The surface covered here is a shallow, largely nonpolar groove on the target, where one face of a helix lies beside the end of a strand and is bordered by loops. The target is a short-chain dehydrogenase from Pseudomonadota, possibly only one domain of it; this enzyme family typically binds a nicotinamide cofactor. The binder is a nanobody, a single antibody domain, and both chains are numbered sequentially. All structures and binding effects described here were computed, not measured.

Target sequence: MNHSFSSKVAIVTGGGSGIGKEVAARLVEAGAKVVISGRDEAKLHQAAADIDPSGAHVRYHAGDIAKPATATALVERATQDFGGVDILINNAGVFRGGFKPKCNGG

Starting nanobody: QVQLQESGGGLVQPGGSLRLSCAASGDVSSILLMGWYRQSPGKQRELVATILKSGRTNHVYSVKGRFTISRENAKNAWYLQMNSLKPEDTGVYYCHAITEALVISWGQGTQVTVSS

Computed backbone of the complex, before any changes:
């Protein structure tokens, strides 16, 4: 059984490629559920399939993270599909304080 | 920025009830989600319940039917009604908000002790 993050839900911005995709994959390997964000829907679709072919642990939402509507959609998706949001990984653009102080549960 | 302050914790006997309150100040209109978490001694902080800006709620299985999250828009306040309390519900309860900027804010926590 997965155990390090098995009850945790994360949002990863910039998760369609590069470092963000790798972070999302490692979270899912550790048992988390993840919503990935980015501007390119096709890359997000492929990244979600690469990370978890079953589709049980990954969702995505395409949008410009600078727009409040994108943040709303990400939080709603994570809450509706996975029950909440424990971890925010801001991998795109300007971060408020950069890396989060700590993951809840880790 | 949002600031959160919990209240309503205390000592209660098994089977009793408590109502926790979370008062929010600052940029309250930016809040997308409010939640309650708890941390029992020696355990990780865990989710208890959430409420979206839309009003949709979710409760974890262990508290369904016993706990209810709610809000009072006029007071910028959120509540956790806790009924049928058990010793395993003992812990520090934190209120939690996520804003439109995708930032988590936490309260300082309020102690709930369920003991005979």
């Amino acid at each position: 059984m997965n155990h390090s993050f098995s009850s945790k839900v994360a949002i990863v911005t910039g998760g369609g490629s590069g470092i963000g995709k790798e972070v999302a994959a490692r979270l899912v390997e550790a048992g988390a559920k993840v919503v990935i964000s980015g501007r390119d829907e096709a890359k997000l679709h492929q990244a979600a399939a690469d990370i978890d072919p079953s589709g049980a642990h990954v969702r995505y939402h395409a949008g410009d993270i600078a727009k409040p509507a994108t943040a709303t959609a990400l939080v709603e998706r994570a809450t509706q599909d996975f029950g909440g949001v424990d971890i925010l990984i801001n991998n795109a653009g300007v971060f408020r304080g950069g890396f989060k102080p700590k993951c809840n549960g880790g | 920025q949002v600031q959160l302050q919990e209240s309503g914790g205390g000592l209660v006997q098994p089977g009793g009830s408590l109502r926790l309150s979370c008062a929010a100040s600052g940029d309250v209109s930016s809040i997308l989600l409010m939640g309650w978490y708890r941390q029992s001694p020696g355990k990780q902080r865990e989710l208890v319940a959430t409420i979206l800006k839309s009003g949709r709620t979710n409760h974890v299985y262990s508290v369904k039917g016993r706990f209810t999250i709610s809000r009072e828009n006029a007071k910028n306040a959120w509540y956790l009604q806790m009924n049928s309390l058990k010793p395993e519900d003992t812990g520090v309860y934190y209120c939690h908000a996520i804003t439109e900027a995708l930032v988590i804010s936490w309260g300082q926590g309020t102690q709930v002790t369920v003991s005979s």

In the starting model, the target's helix offered A71, T72, V75 and T79, its strand offered L88, and nearby loops offered K8, I65, V85 and D86. Binder L32 and L33, in CDR1, lay along the helix, and L52 in CDR2 reached T79. From CDR3, I98 met V85, L102 sat among I65, A71 and L88, and I104 also touched L88. Two framework residues added polar contacts: the Y37 side chain hydrogen-bonded to D86 and to the backbone of V85, while the backbone of R45 hydrogen-bonded to K8.

Each mutant below was built on the incumbent, the best design up to that point.

## T50S, I98L, L102A and I104D

This mutant combined T50S in CDR2 with I98L, L102A and I104D in CDR3. It came out behind the starting design in the prediction, so the start remained the incumbent. L102 had filled a pocket formed by target I65, A71 and L88, and I104 had rested on L88. The mutant could not be placed reliably, so its own contacts are unknown. A likely reason is lost nonpolar contact, since alanine is small and aspartate is charged, but the four mutations were not separated.

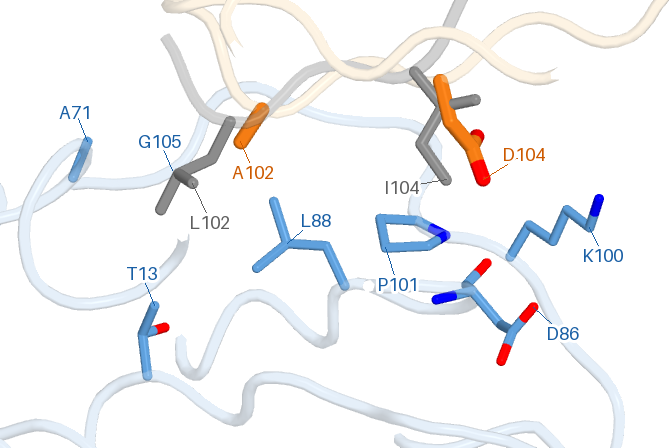
L102A and I104D in close-up, with old side chains gray, new ones orange and target residues, including A71, D86 and L88, blue. The close-ups each come from a single predicted structure, whose polar contacts are dashed; some don't hold up in repeat predictions, and the text doesn't count them.

## L32R

L32R changed a single CDR1 residue facing the target's helix. The mutant was less likely to bind, by the model, and was not carried forward. L32 had nestled against A71, T72 and V75 of the target. No trustworthy position emerged for R32, but a positive charge probably suited this mostly nonpolar spot poorly.

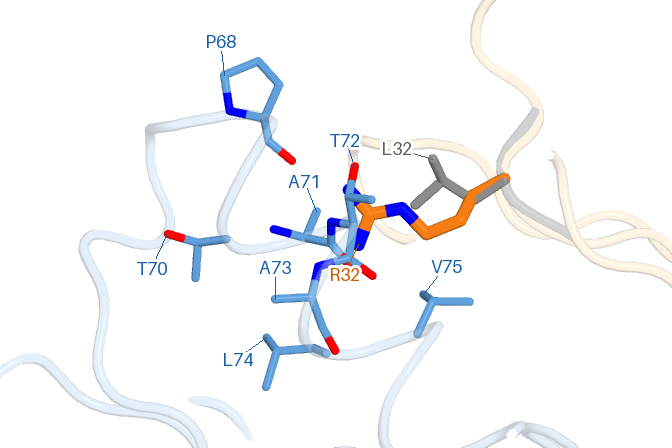
L32R laid onto the earlier design's pose, near target A71, T72 and V75.

## L102M

L102M exchanged one nonpolar CDR3 side chain for another. Predicted binding was stronger, and this mutant became the incumbent. M102 kept the leucine's neighbors, I65, A71 and L88, and added target I11. Binder I104, itself unchanged, also gained contact with I87. Methionine's longer nonpolar chain probably let it reach further into the pocket.

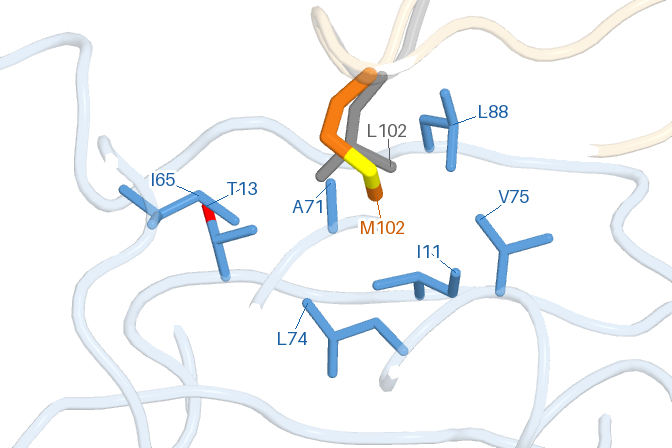
L102M beside target I11, I65, A71 and L88.

## L32F and M102I

This mutant paired L32F in CDR1 with M102I in CDR3. The pair was predicted to be severely damaging, and the incumbent stayed. In the incumbent, L32 lay against A71, T72 and V75, while M102 reached I11, I65, A71 and L88. The model could not settle the mutant's pose. Both replacements were nonpolar, so polarity does not explain the drop; a poorer fit of shape or size is possible, at either position or both.

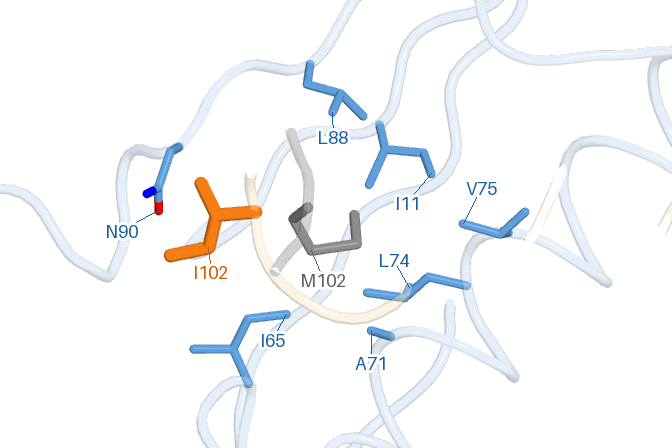
M102I laid onto the earlier design's pose, with target I11, I65, A71 and L88 nearby.

## R56T and E100L

R56T altered CDR2 and E100L altered CDR3. Together they came out ahead in the prediction, and the mutant became the incumbent. R56 had made only slight contact with target Q80, and T56 made no lasting contact. At position 100, glutamate and leucine both lay against P68, while I104 lost its contact with I87. These contacts do not explain the gain, nor do they show which mutation mattered.

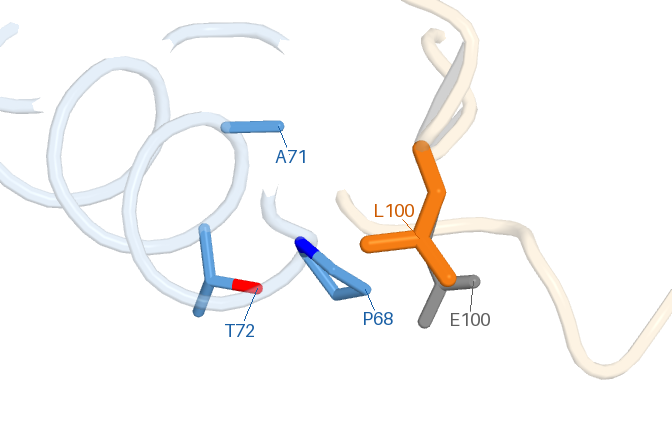
E100L beside target P68, A71 and T72.

## L33I, I98V, L100F and I104H

This mutant carried L33I in CDR1 together with I98V, L100F and I104H in CDR3. Predicted binding was much weaker, and the incumbent was kept. Before the change, L33 touched V75, T79 and V85; I98 touched V85; L100 touched P68; and I104 touched L88. None of the replacements had a dependable placement. Histidine's polarity may have been a poor match for L88, though any of the four could have contributed.

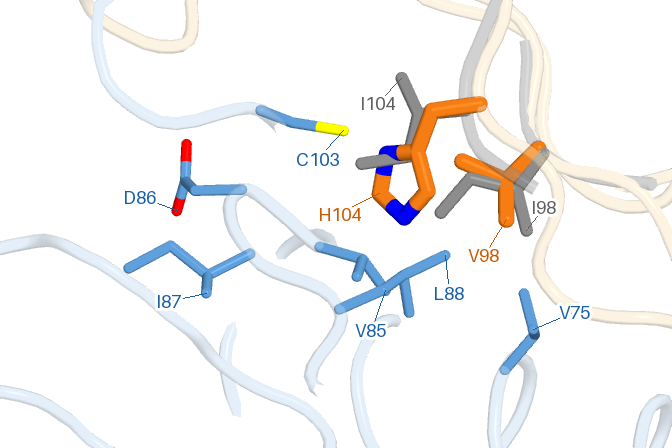
I98V and I104H laid onto the earlier design's pose, near target V75, V85 and L88.

## L33Q, L52F, L100E and I104L

Four positions changed: L33Q in CDR1, L52F in CDR2, and L100E and I104L in CDR3. The combination was predicted to be advantageous and became the incumbent, with glutamate back at position 100. Q33 kept contact with V75 and hydrogen-bonded to T79. F52 shifted contact from E76, T79 and Q80 to T72, V75 and E76. E100 still met P68, and L104 touched D86 as well as L88.

Elsewhere, the Q44 side chain gained a hydrogen bond to the backbone of S6, L47 met G83, and I98 added V75. Hydrogen bonds from Y37 to D86, from the R45 backbone to K8, and from T50 to the backbone of G83 disappeared. Broader nonpolar contact may have outweighed those losses, but no single mutation can claim the gain.

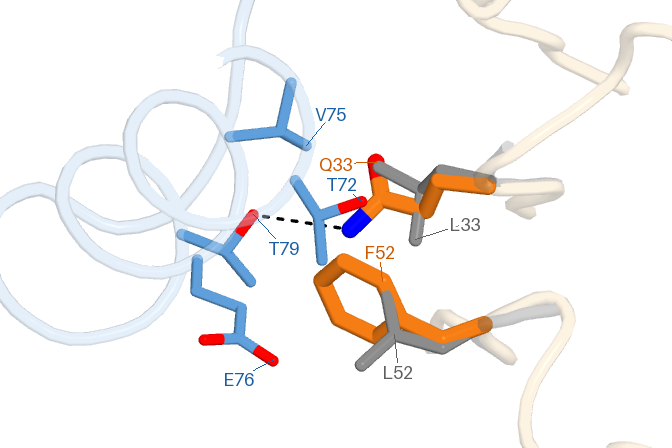
L33Q and L52F near target T72, V75, E76 and T79, with the old binder laid onto the new pose.

## F52L and E100D

F52L restored the original CDR2 leucine, and E100D shortened an acidic CDR3 side chain. By the model, this mutant was far less likely to bind, and the incumbent stayed. L52 gave up T72 and V75 and returned to E76 and T79, while D100 still touched P68. The Y37 and R45 hydrogen bonds to D86 and K8 returned, and N58 gained one to the backbone of G83. Against that, Q44 lost S6, I98 lost V75 and M102 lost L74. Leucine's smaller nonpolar surface may have cost more than the added hydrogen bonds gave back, though E100D could also have contributed.

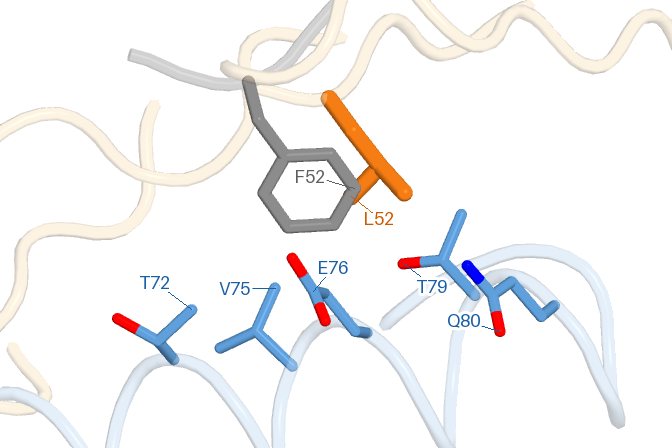
F52L beside target T72, V75, E76 and T79.

## L32I, F52N, E100Y and L104R

This mutant joined L32I, F52N, E100Y and L104R, spread over all three CDRs. It fell far behind in the prediction and was dropped. I32 kept A71 and V75 but lost T72. N52 exchanged the phenylalanine's contacts with T72 and V75 for a hydrogen bond to E76. Y100 stayed on P68, and the R104 side chain hydrogen-bonded to the backbone of D86 while still touching L88. Contacts from Q44 to S6, L47 to G83 and H96 to the backbone of V85 were lost. The new polar contacts probably did not repay the lost nonpolar ones, but the effects cannot be divided among the four.

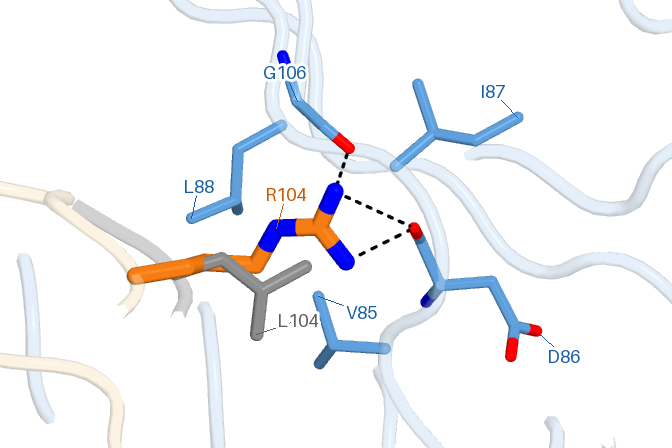
L104R beside target V85, D86 and L88.

## I98R and L104W

I98R and L104W both altered CDR3. Predicted binding was much weaker for the pair, leaving the incumbent in place. I98 had bridged V75 and V85, while L104 had touched D86 and L88. Neither new side chain could be positioned with confidence. Arginine's charge probably sat badly between two valines, and tryptophan's bulk may have added to the problem.

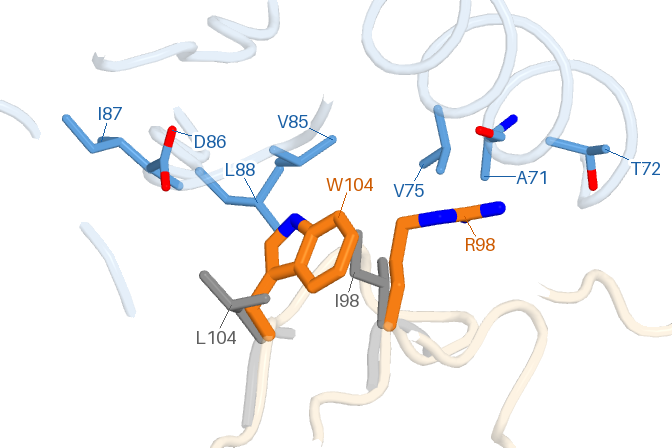
I98R and L104W laid onto the earlier design's pose, near target V75, V85, D86 and L88.

## F52D

F52D was a lone mutation in CDR2. It was predicted to be strongly damaging, and the incumbent was retained. F52 had covered T72, V75 and E76 of the target. The mutant's pose was too uncertain to read, but aspartate's negative charge would be expected to suit neither nonpolar V75 nor negatively charged E76.

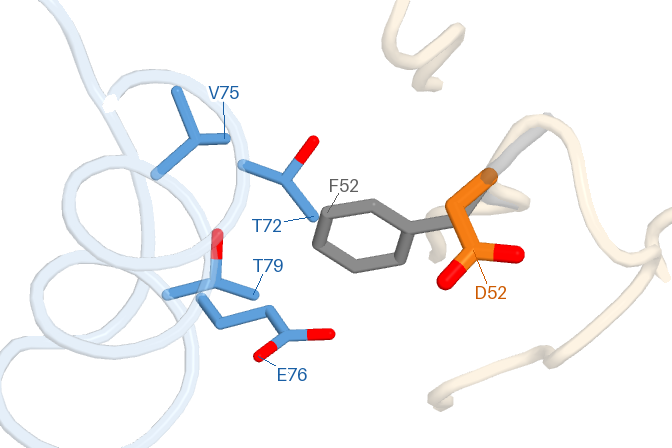
F52D laid onto the earlier design's pose, near target T72, V75 and E76.

## F52H and L104I

F52H put a different ring into CDR2, and L104I restored the starting residue in CDR3. The mutant came out far behind in the prediction and was not kept. The contacts at stake were those of F52 with T72, V75 and E76, and of L104 with D86 and L88. No reliable pose showed what replaced them. Histidine is aromatic but more polar than phenylalanine, which may have hurt; the share due to L104I is unknown.

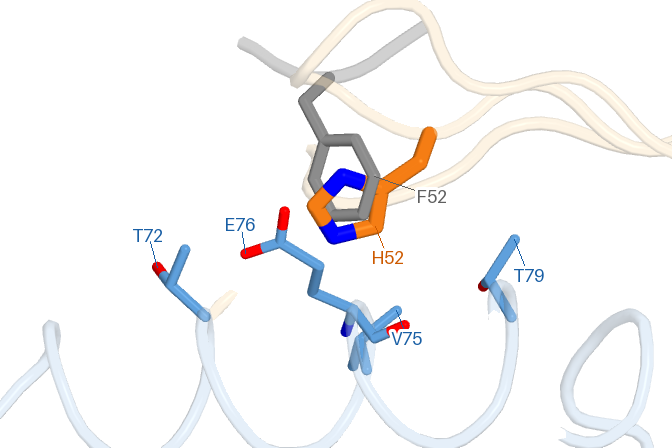
F52H beside target T72, V75, E76 and T79.

## I98P

I98P changed one CDR3 residue. By the model, the mutant was far less likely to bind, so the incumbent stood. I98 had touched both V75 and V85, and P98 had no dependable placement. Proline is nonpolar too, so polarity is not the issue; its rigid ring may have disturbed the loop.

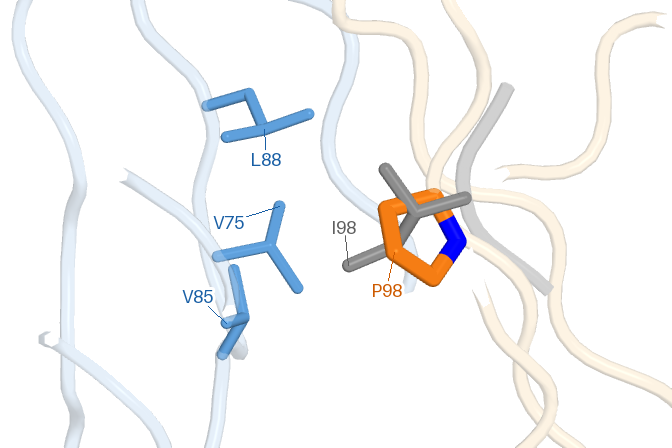
I98P beside target V75, V85 and L88.

## T50S

T50S, tested here alone, removed one methyl group from a CDR2 side chain. Predicted binding was stronger, and the mutant became the incumbent. Both T50 and S50 made only marginal contact with T79. N58 gained contact with T79, while Q44 lost its hydrogen bond to the backbone of S6. The contacts give no clear reason for the improvement.

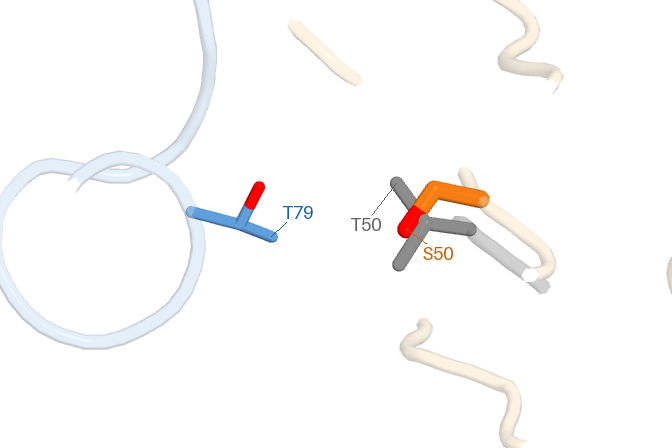
T50S beside target T79.

## S50T, F52V, V103I and L104V

S50T and F52V changed CDR2, while V103I and L104V changed CDR3. Together they were predicted to be highly damaging, and the incumbent was kept. F52 had lain against V75 and E76, L104 against V85 and L88, and S50 and V103 had made only slight contacts. The mutant's contacts could not be resolved. Valine is smaller than either phenylalanine or leucine, so lost nonpolar coverage is a plausible cause, not an isolated one.

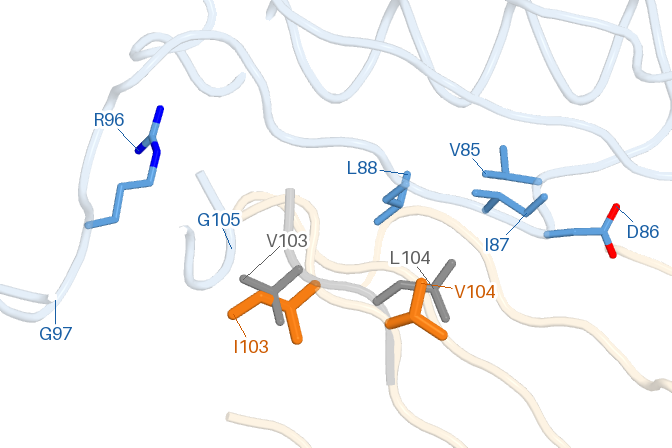
V103I and L104V near target V85, D86, I87 and L88.

## L32W and V103N

L32W enlarged a CDR1 side chain, and V103N placed a polar one in CDR3. Predicted binding was much weaker, and the incumbent was unchanged. L32 had fitted against A71, T72 and V75, while V103 had only grazed L88. The model offered no firm pose for the mutant. Tryptophan may have been too large for leucine's place, but V103N was not tested separately.

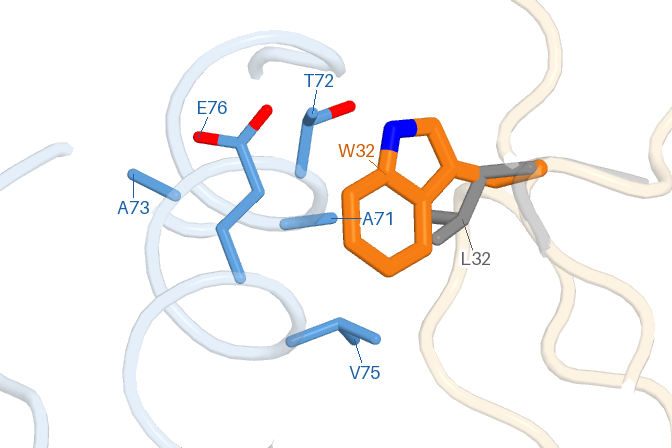
L32W laid onto the earlier design's pose, near target A71, T72 and V75.

## The final design

The best design was the T50S mutant. Relative to the start, it carried L33Q, T50S, L52F, R56T, L102M and I104L, and its predicted binding was far stronger. The interface was modelled with confidence.

Final nanobody: QVQLQESGGGLVQPGGSLRLSCAASGDVSSILQMGWYRQSPGKQRELVASIFKSGTTNHVYSVKGRFTISRENAKNAWYLQMNSLKPEDTGVYYCHAITEAMVLSWGQGTQVTVSS

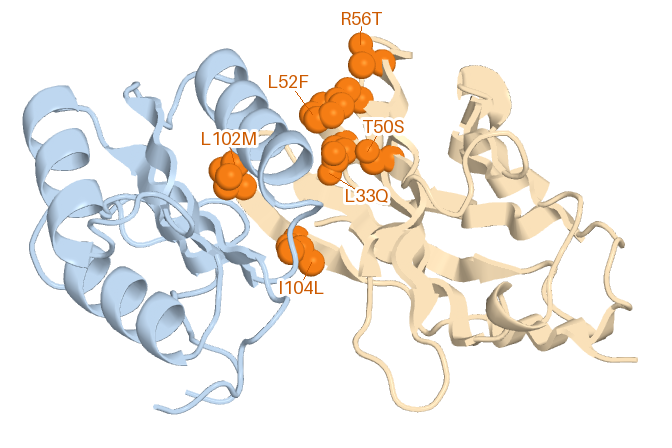
The whole final complex, with the target pale blue, the binder pale orange and the side chains that differ from the start shown as orange spheres.

## What this target wants from a binder

The predictions favored a mostly nonpolar binder surface against the target's helix and strand, with a few polar contacts around it. M102 was central: it touched I11, I65, A71, L74, V75 and L88, and its backbone hydrogen-bonded to N90. Methionine beat leucine there in a direct comparison, while alanine and isoleucine appeared only in combinations that lost.

At position 32, leucine suited A71, T72 and V75. Arginine failed alone; phenylalanine, isoleucine and tryptophan failed only alongside other mutations. At position 98, isoleucine suited V75 and V85. Proline was damaging by itself, and leucine, valine and arginine were all in losing combinations.

Position 52 favored a large, nonpolar side chain against V75 and E76. Phenylalanine arrived in a winning combination, and aspartate failed alone. Leucine, asparagine, histidine and valine also lost, but always with partners. Leucine at 104, beside V85 and L88, was in the best design, yet no change there was tested alone.

Q33 combined contact with V75 and a hydrogen bond to T79, though its own benefit was not isolated. Glutamate at 100 met P68, but leucine also appeared in a winning mutant, so the preference is uncertain. Serine at 50 was favored directly, for reasons the contacts do not reveal. Around the edge, the side chains of Y37 and H96 hydrogen-bonded to the backbone of V85, L47 lay on G83 and G84, and N58 touched T79.

The predictions advise against placing charge at 32 or 52, or proline at 98. They also suggest caution about trading nonpolar contact for extra hydrogen bonds: two mutants that gained such bonds still fell far behind.